A nanobody against a UpxY family transcription antiterminator

A methionine on one helix of the UpxY family transcription antiterminator from Marseilla massiliensis offers a flexible, nonpolar side chain between a lysine and an arginine. This patch is where a nanobody of 116 residues is modelled to sit. Every structure and every verdict on binding here comes from prediction, and none has been measured.

The target sequence, which may be one domain of the protein: MCSVDDSVTALPNEESGERRQWFVLCDMKPVHAKLPAYKLLAMRGIVCFTPMHERVFTQGGKRRRELVPVVQDLLFARSTLSVLSPIIEATPTLRYRFVRNYHNRHMTVPDEEMERFMRAVNTADSPRYYRPDEITPAMLGRTVRIVGGPLDGYEGRLLKLRGTRTRRLLVELPNLLSVGVDVSPEYVEVV

The starting nanobody: QVQLQESGGGLVQAGGSLRLSCAASGNISDIDVMGWYRQAPGKEREFVAGIAEDDTDLADSVKGRFTISRDNAKNTVYLQMNSLKPEDTAVYYCAAGGEHAQYQYWGQGTQVTVSS

Predicted complex (target, then binder):
């Protein structure tokens, strides 16, 4: 799952080392481990993102809510190499992901794409997440544009849903993760 | 809005101890992470310690000497500093923020001076 290459020389910090980028990271800690990467990075003041969802359980007759990562080993951090690399080097369970077949090229997400994805996640009341291998052509409907509401200007494919009047727009980080976001039909314009 | 108030700084001899406190008030439901930074004259502000729920982290330079803890009833975070060295001399700042965001709120700072 996580791509790690300890056999190559560390990248120079001057591959745009002073430019802030959204790096894709892998947290190799098991579920429920102490100090998961998203907490560690937050404590160090690193802007990070991983989709979270609530897990509801009962404790002592009371309902309790807990936010946990939707995808345990996936997270994104916006930083520079010079700031982020020392933290990763000191954290054996935390790794950069690298571009396939280019073990010296860090995997990143363009700012616009990341911001677009995060806005969709943060706007959604009941987001549904899909890994790339969970989406089949049979699931995809019409290409639409959203006109109005909090997702005004978004374009994408609708998911085919049975027995509901709701429309779900698929917003993607290509080859990483997608989120299905409910949108009101009156805002949907077929392209 | 959140306000952070540091206390407990001062002058101490090398090898001594101090306990810093940071009390949070205001919209404290917006806070998931609290921590301590320090800034020595002529240097950039650096991370010292952080706490989120039951998880804590410390900068390598202070591990074994400092601990961070909190009192949820008082909305207060503490930094216990032991075996202080002259290089620990700095203004110590309390910081707070959301779980996935940069620290948004900062205290005014408290001076810690460690004499040899």
């Amino acid at each position: 799952m996580c791509s790690v290459d300890d056999s190559v020389t560390a990248l120079p910090n001057e591959e745009s080392g002073e430019r802030r980028q959204w790096f894709v990271l892998c947290d190799m800690k098991p579920v429920h481990a102490k100090l998961p990467a998203y907490k560690l990075l937050a404590m160090r003041g690193i802007v990070c993102f991983t989709p979270m969802h609530e897990r509801v359980f009962t404790q002592g007759g009371k309902r309790r809510r807990e936010l946990v990562p939707v995808v345990q080993d996936l997270l994104f951090a916006r930083s520079t190499l010079s700031v982020l690399s020392p933290i990763i080097e000191a954290t054996p369970t935390l790794r950069y992901r690298f571009v396939r077949n280019y073990h010296n090229r860090h995997m990143t997400v363009p700012d616009e794409e990341m911001e677009r994805f995060m806005r969709a996640v943060n706007t959604a009341d009941s987001p549904r997440y899909y890994r790339p291998d969970e989406i089949t052509p049979a699931m995809l409907g019409r290409t639409v544009r959203i006109v109005g509401g909090p997702l005004d200007g978004y374009e994408g494919r609708l998911l085919k849903l049975r027995g509901t009047r709701t429309r779900r727009l698929l917003v993607e980080l290509p080859n990483l993760l997608s989120v299905g976001v409910d949108v009101s039909p009156e805002y949907v314009e077929v392209v | 809005q959140v306000q952070l108030q540091e206390s407990g700084g001062g002058l101490v001899q090398a090898g001594g101890s101090l306990r810093l406190s940071c009390a949070a008030s205001g919209n404290i439901s917006d806070i998931d992470v609290m921590g301590w930074y320090r800034q020595a004259p002529g240097k950039e502000r650096e991370f010292v310690a952080g706490i989120a729920e039951d998880d804590t982290d410390l900068a390598d330079s202070v591990k074994g000497r400092f601990t961070i803890s909190r009192d949820n009833a008082k909305n207060t975070v503490y930094l216990q500093m032991n075996s202080l060295k002259p290089e620990d001399t700095a203004v110590y700042y309390c910081a707070a923020g959301g779980e996935h965001a940069q620290y948004q709120y900062w205290g005014q700072g408290t001076q810690v001076t460690v004499s040899s």

Numbering is sequential along each chain, with no antibody scheme applied. The methionine is the target's M43, and its charged neighbors are K39 and R44. At the start, the binder's V33 in CDR1, F47 in the framework, A52 in CDR2 and Y103 in CDR3 surround M43. The binder's E53 and D55 form salt bridges with the target's K39, and its D57 forms one with R44, whose backbone accepts a hydrogen bond from the binder's framework Y37. Each candidate carries one or more swaps in the binder and is compared with the incumbent, the best design so far.

The first candidate is G50I+T56V, both in CDR2. G50 only grazes the target's M43, and T56 lies at the margin of the target's L35 and M43. The pair is strongly disfavored by the calculation, which finds no reliable placement for the binder. A branched side chain may not fit where glycine had none, but valine also removes the threonine hydroxyl, and neither swap can be blamed alone.

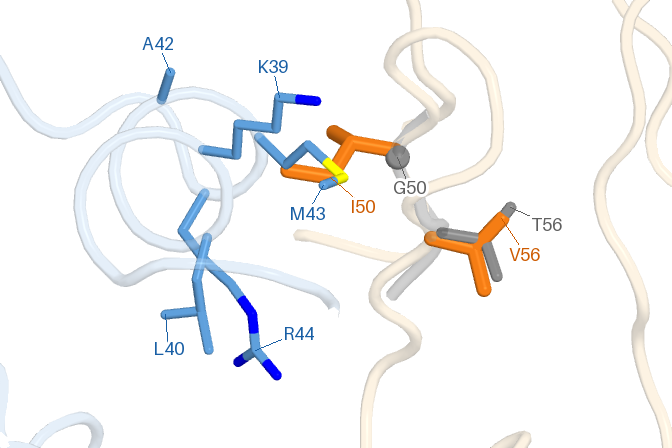
G50I+T56V laid onto the earlier design's pose near the target's K39, M43 and R44, with old side chains in gray, new ones in orange and target residues in blue. In every panel, a dashed line is a polar contact in that particular model; the text goes by what most predictions agree on, which may be fewer bonds.

D57E lengthens a CDR2 aspartate that rests against the target's L35 and pairs with its R44. This swap is expected to reduce affinity sharply. No trustworthy complex emerges, so there are no new contacts to explain the loss. Keeping the negative charge is evidently not enough to keep the interface.

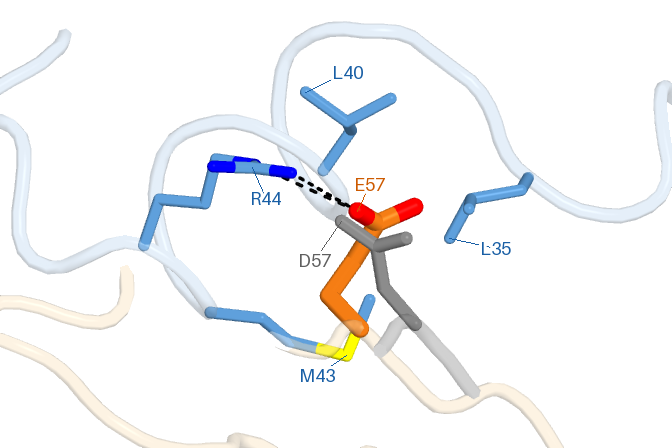
D57E with the target's L35, L40, M43 and R44.

In CDR3, Y103D replaces a tyrosine that lies against the target's M43 and G45 and donates a hydrogen bond to the M43 backbone. It underperforms badly in silico, and the binder's position becomes uncertain. Aspartate probably fails to cover the same nonpolar surface, and its charged carboxylate cannot donate a hydrogen bond to a backbone carbonyl.

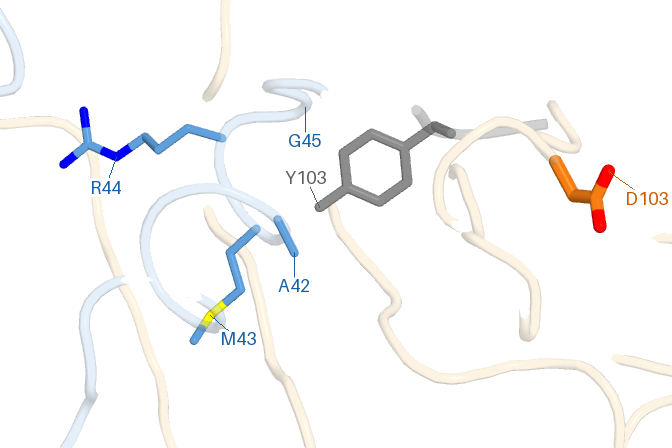
Y103D laid onto the earlier design's pose beside the target's A42, M43, R44 and G45.

The next candidate combines L58Y+Q102G. L58 in CDR2 just reaches the target's R44, while Q102 in CDR3 leans on the target's V47. The combination is favored by the calculation and becomes the incumbent. Y58 stays at the edge of R44, and G102 brushes the target's G45, I46 and V47. The binder's D55 loses a hydrogen bond to the backbone of the target's L35, and D57 no longer rests on that leucine. These contacts do not explain the gain. Glycine might let CDR3 settle more comfortably, but the swaps arrive together and share the credit.

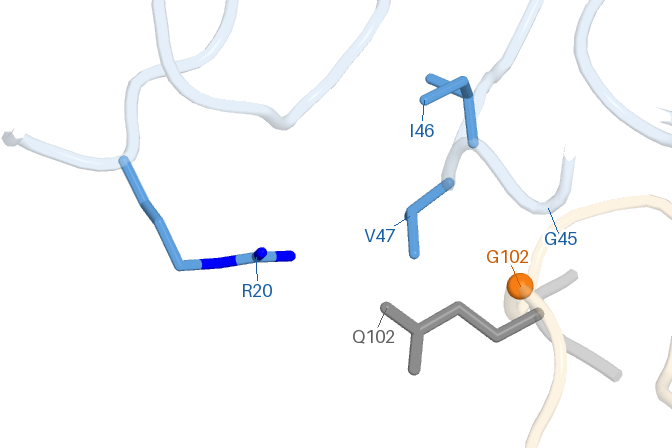
The Q102G swap with the target's R20, G45, I46 and V47.

Y103D now appears on the new incumbent, where the tyrosine still covers the target's M43 and G45 and bonds to the M43 backbone. Once more the calculation heavily disfavors it and cannot place the binder with confidence. The same result in two backgrounds suggests that the problem lies with this swap itself.

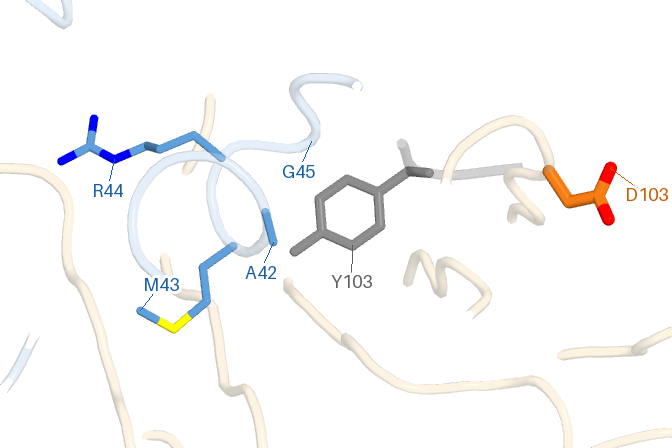
Y103D overlaid on the incumbent's pose, with the target's A42, M43, R44 and G45.

Y103R puts a long, positive side chain in place of that same ring and its hydrogen bond to the target's M43. The candidate underperforms in silico. R103 makes only faint contact with the target's V47, and the interface rearranges. The binder's Y37 gains contact and a backbone hydrogen bond with the target's G45, and its E99 meets the target's K39. Meanwhile the binder's D55 loses its packing against K39, D57 leaves M43, and H100 gives up a hydrogen bond to the backbone of the target's C48. With both charges disfavored at position 103, the flat ring and its hydroxyl seem to be what suits this spot.

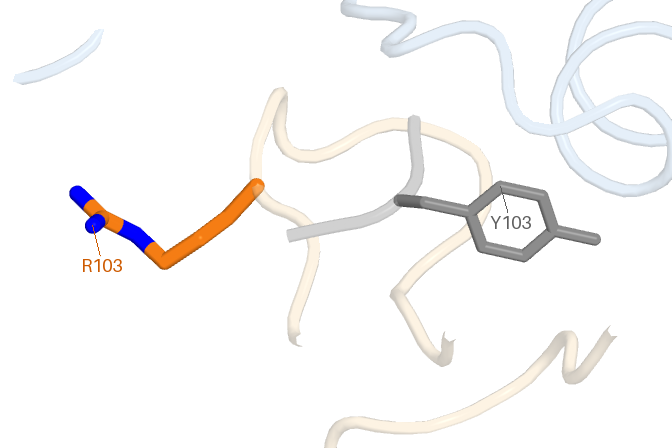
Y103R with the old binder laid onto the new pose, and no target residue near enough to be drawn.

G50W installs the largest side chain at the glycine that skims the target's M43. A steep drop in affinity is expected, and no dependable binding mode is found. Since this swap comes alone, it implicates position 50 directly. Together with the isoleucine candidate, it suggests that there is little room for bulk here.

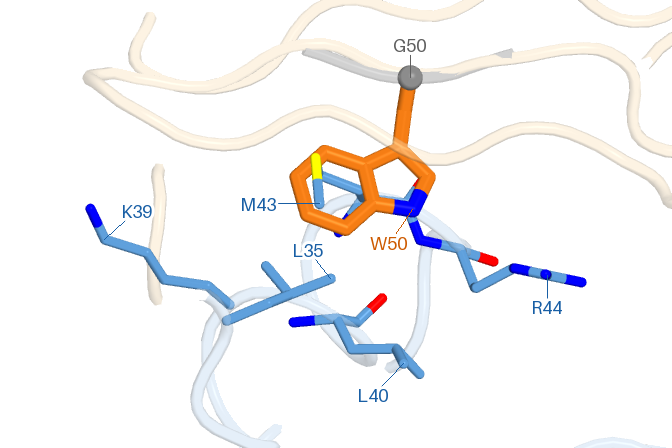
G50W laid onto the earlier design's pose among the target's L35, K39, L40, M43 and R44.

T56S trims a methyl group from the threonine on the fringe of the target's L35 and M43. The calculation sees essentially no difference, and the incumbent stays. Serine keeps the same slight contacts, so the methyl group probably contributes little.

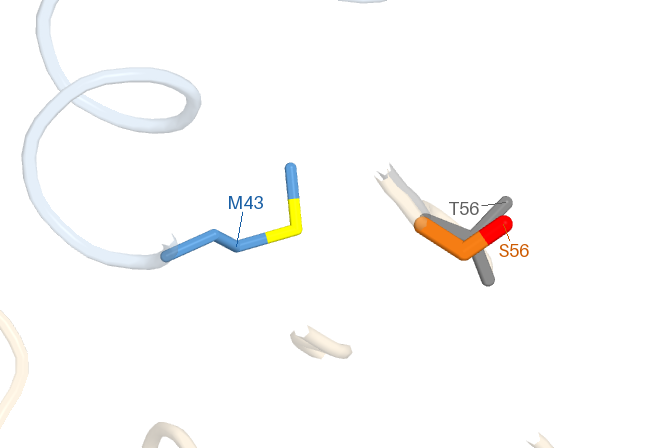
T56S beside the target's M43.

With A101K, a CDR3 alanine that hardly reaches the target's V47 becomes a lysine. The candidate performs on a par with the incumbent in silico and is not kept. K101 is just as distant a neighbor of V47. The binder's H100 trades its hydrogen bond to the target's C48 for packing against it, and D55 loses its packing against the target's K39. The lysine itself appears to find no partner.

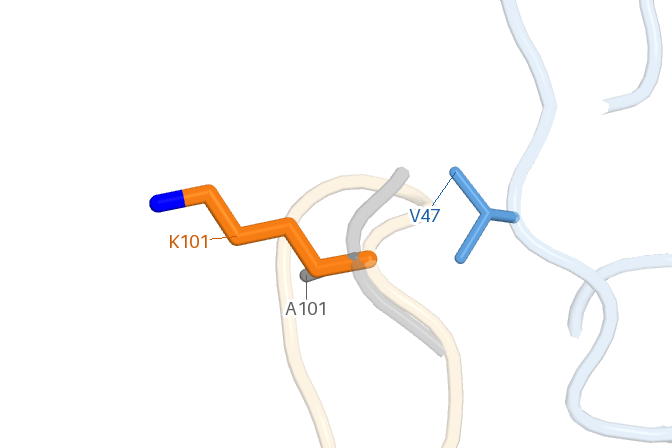
A101K near the target's V47.

E99I exchanges a CDR3 glutamate, which lies against the target's Y38, for a branched hydrocarbon. It is expected to enhance affinity, and this candidate takes over as incumbent. I99 keeps the contact with Y38 and adds the target's A42, while the binder's H100 now packs against the target's C48. The glutamate had no salt bridge to lose, and an aromatic ring and a methyl group are likely better matched by a nonpolar side chain than by a charge that prefers water.

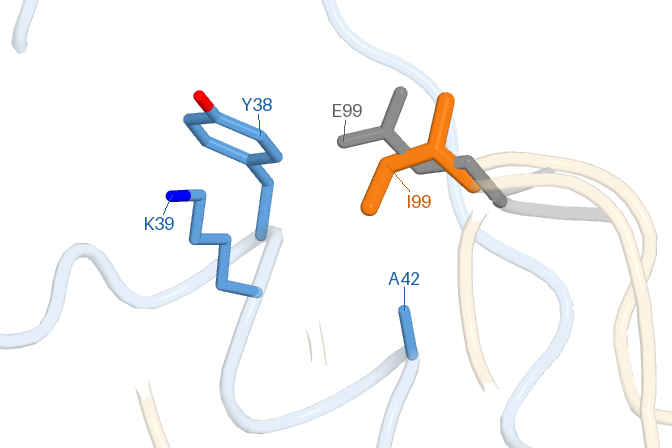
E99I with the target's Y38, K39 and A42.

D57M removes the charge from the aspartate that now touches the target's M43 and forms a salt bridge with its R44. Predicted affinity is about unchanged, so the incumbent keeps its aspartate. M57 lies along the target's L40, M43 and R44, while the binder's Y58 loses a hydrogen bond that its backbone makes to R44 in the incumbent. Added nonpolar contact may offset the lost polar bonds. The salt bridge thus looks replaceable, and length alone is unlikely to account for the glutamate result, although that swap was made in a different background.

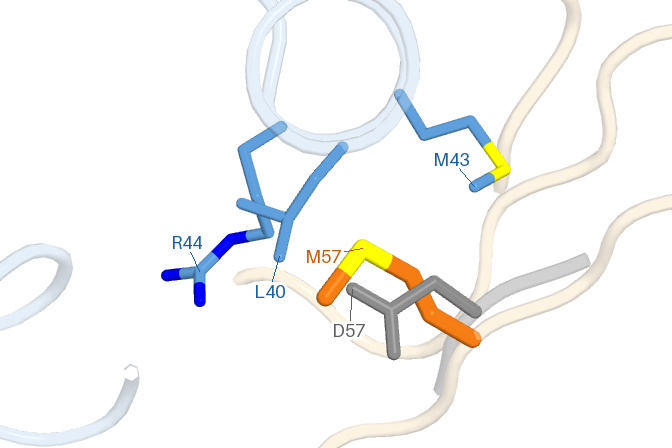
D57M alongside the target's L40, M43 and R44.

E53N neutralizes and shortens a CDR2 glutamate paired with the target's K39. The calculation neither favors nor disfavors it, and it is set aside. N53 retains only a glancing contact with the lysine. Salt bridges near water often contribute little on balance, and the binder's D55 remains available to pair with K39, which may be why the loss is tolerated.

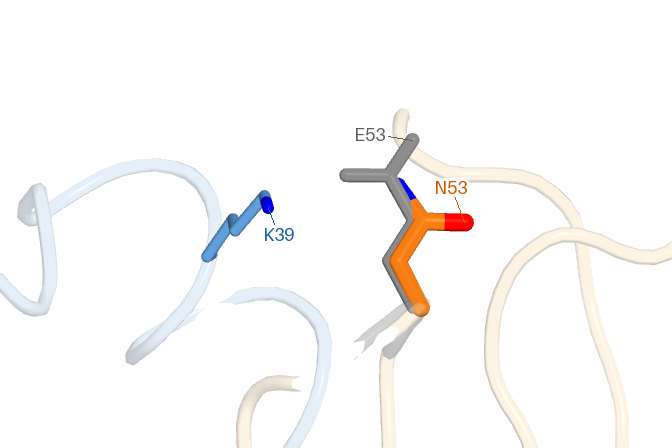
E53N next to the target's K39.

In CDR1, V33Q replaces a valine seated against the target's A42 and M43. This candidate is expected to reduce affinity. Q33 keeps both contacts and even adds a hydrogen bond to the A42 backbone. Shielding a polar amide from water beside two nonpolar residues may cost more than that bond repays, so an extra hydrogen bond need not mean a better design.

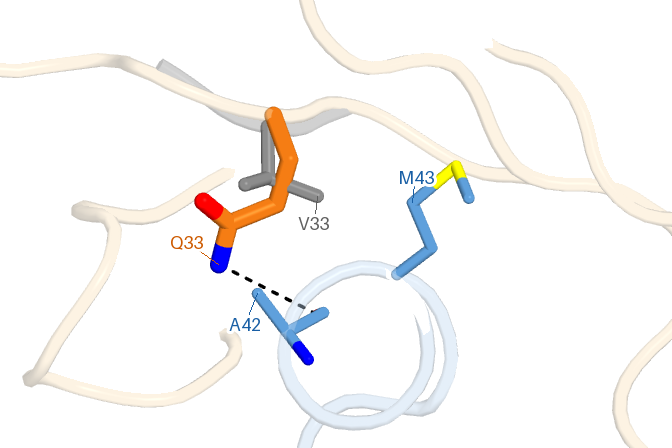
V33Q against the target's A42 and M43.

A101R returns to the alanine at the edge of the target's V47. In silico it is level with the incumbent, which stays in place. R101 still only skirts V47, while the binder's I99 gains contact with the target's K39 and H100 loses its packing against the target's C48. As neither arginine nor lysine matters much, this side chain probably points away from the interface.

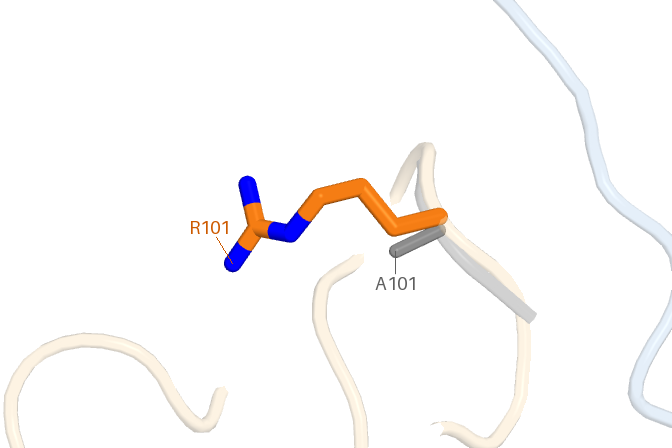
A101R, with no target residue close enough to be shown.

Y58F removes the hydroxyl from the CDR2 tyrosine whose backbone bonds to the target's R44. No appreciable change in affinity is expected, and tyrosine is retained. F58 makes the same bond, and the binder's F47 picks up contact with the target's M43. A main-chain bond does not need the side-chain hydroxyl, which likely explains the tie.

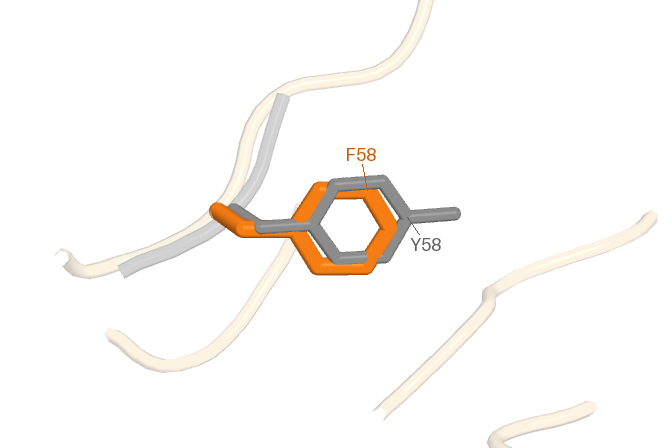
Y58F, with no target residue within drawing distance.

A52V enlarges a CDR2 alanine that sits against the target's M43. The calculation is indifferent, and the swap is not carried forward. V52 holds on to M43 and also reaches the target's K39. There seems to be room for a slightly larger nonpolar group, though filling it brings no evident reward.

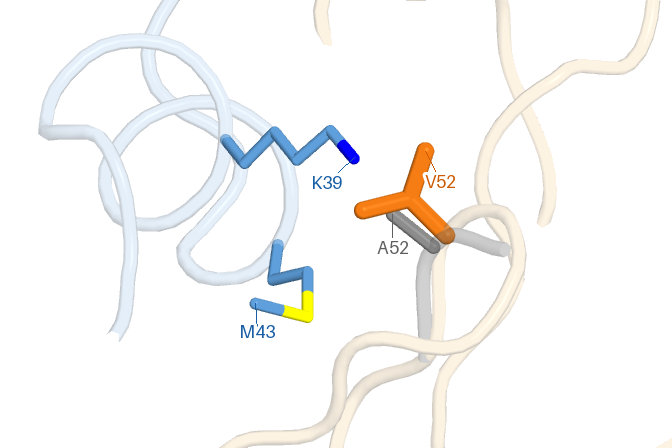
A52V with the target's K39 and M43.

H100F changes a CDR3 histidine that touches the target's C48 and F49 and bonds to the C48 backbone. The candidate outperforms the incumbent in silico and replaces it. F100 spreads across the target's Y38, C48, F49, T50 and M52, and a hydrogen bond joins its own backbone to that of C48. The larger, less polar ring probably fits this mostly hydrophobic surface better, while the main chain supplies the polar link.

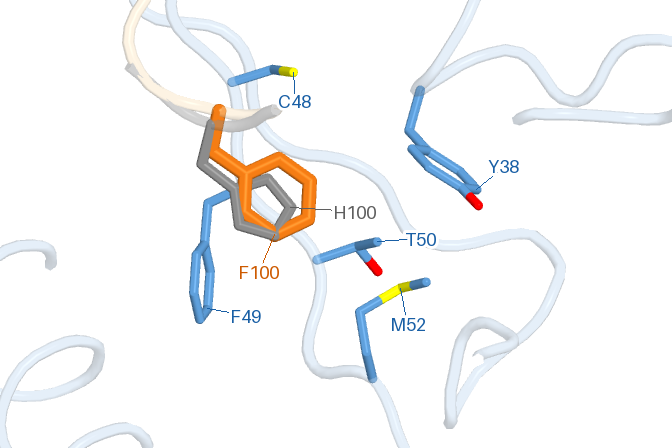
H100F among the target's Y38, C48, F49, T50 and M52.

The best design overall carries L58Y+E99I+F100 in place of the original leucine, glutamate and histidine, together with Q102G. The calculation favors it over the start by a large margin and models its interface with confidence.

Its sequence: QVQLQESGGGLVQAGGSLRLSCAASGNISDIDVMGWYRQAPGKEREFVAGIAEDDTDYADSVKGRFTISRDNAKNTVYLQMNSLKPEDTAVYYCAAGGIFAGYQYWGQGTQVTVSS

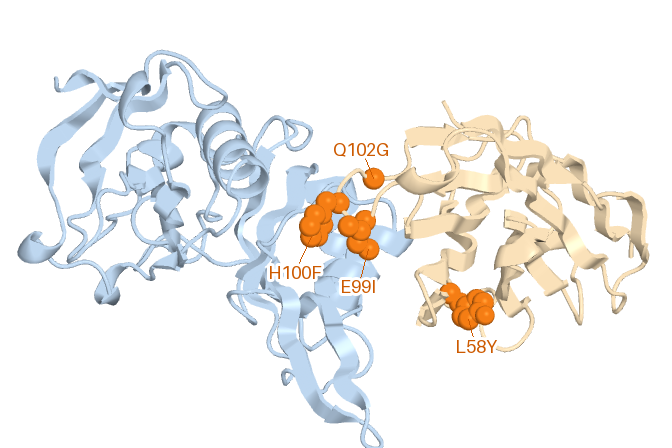
The whole final complex, with the target in pale blue, the binder in pale orange and side chains that differ from the start as orange spheres.

For this target, the predictions favor nonpolar cover over the helix and the adjoining loop, secured by hydrogen bonds to the target's backbone. On the binder, that means a compact hydrophobic residue at 33 against the target's A42 and M43, isoleucine at 99 against Y38 and A42, and phenylalanine at 100 across Y38 and the stretch from C48 to M52. The binder's Y103 supplies both a ring and a hydrogen bond at the target's M43, and its Y37 bonds to the backbone of R44 in the final model, though that position was never varied. An aromatic residue at 58 and glycine at 102 are favored as a pair.

The binder's acidic CDR2 residues complement the target's K39 and R44, yet the salt bridge at either 53 or 57 can be given up at little predicted cost, and positions 52, 56 and 101 tolerate the single swaps tried. What the predictions advise against is bulk at binder position 50, a charged replacement for Y103, glutamine at 33 and, at least in the starting background, glutamate at 57.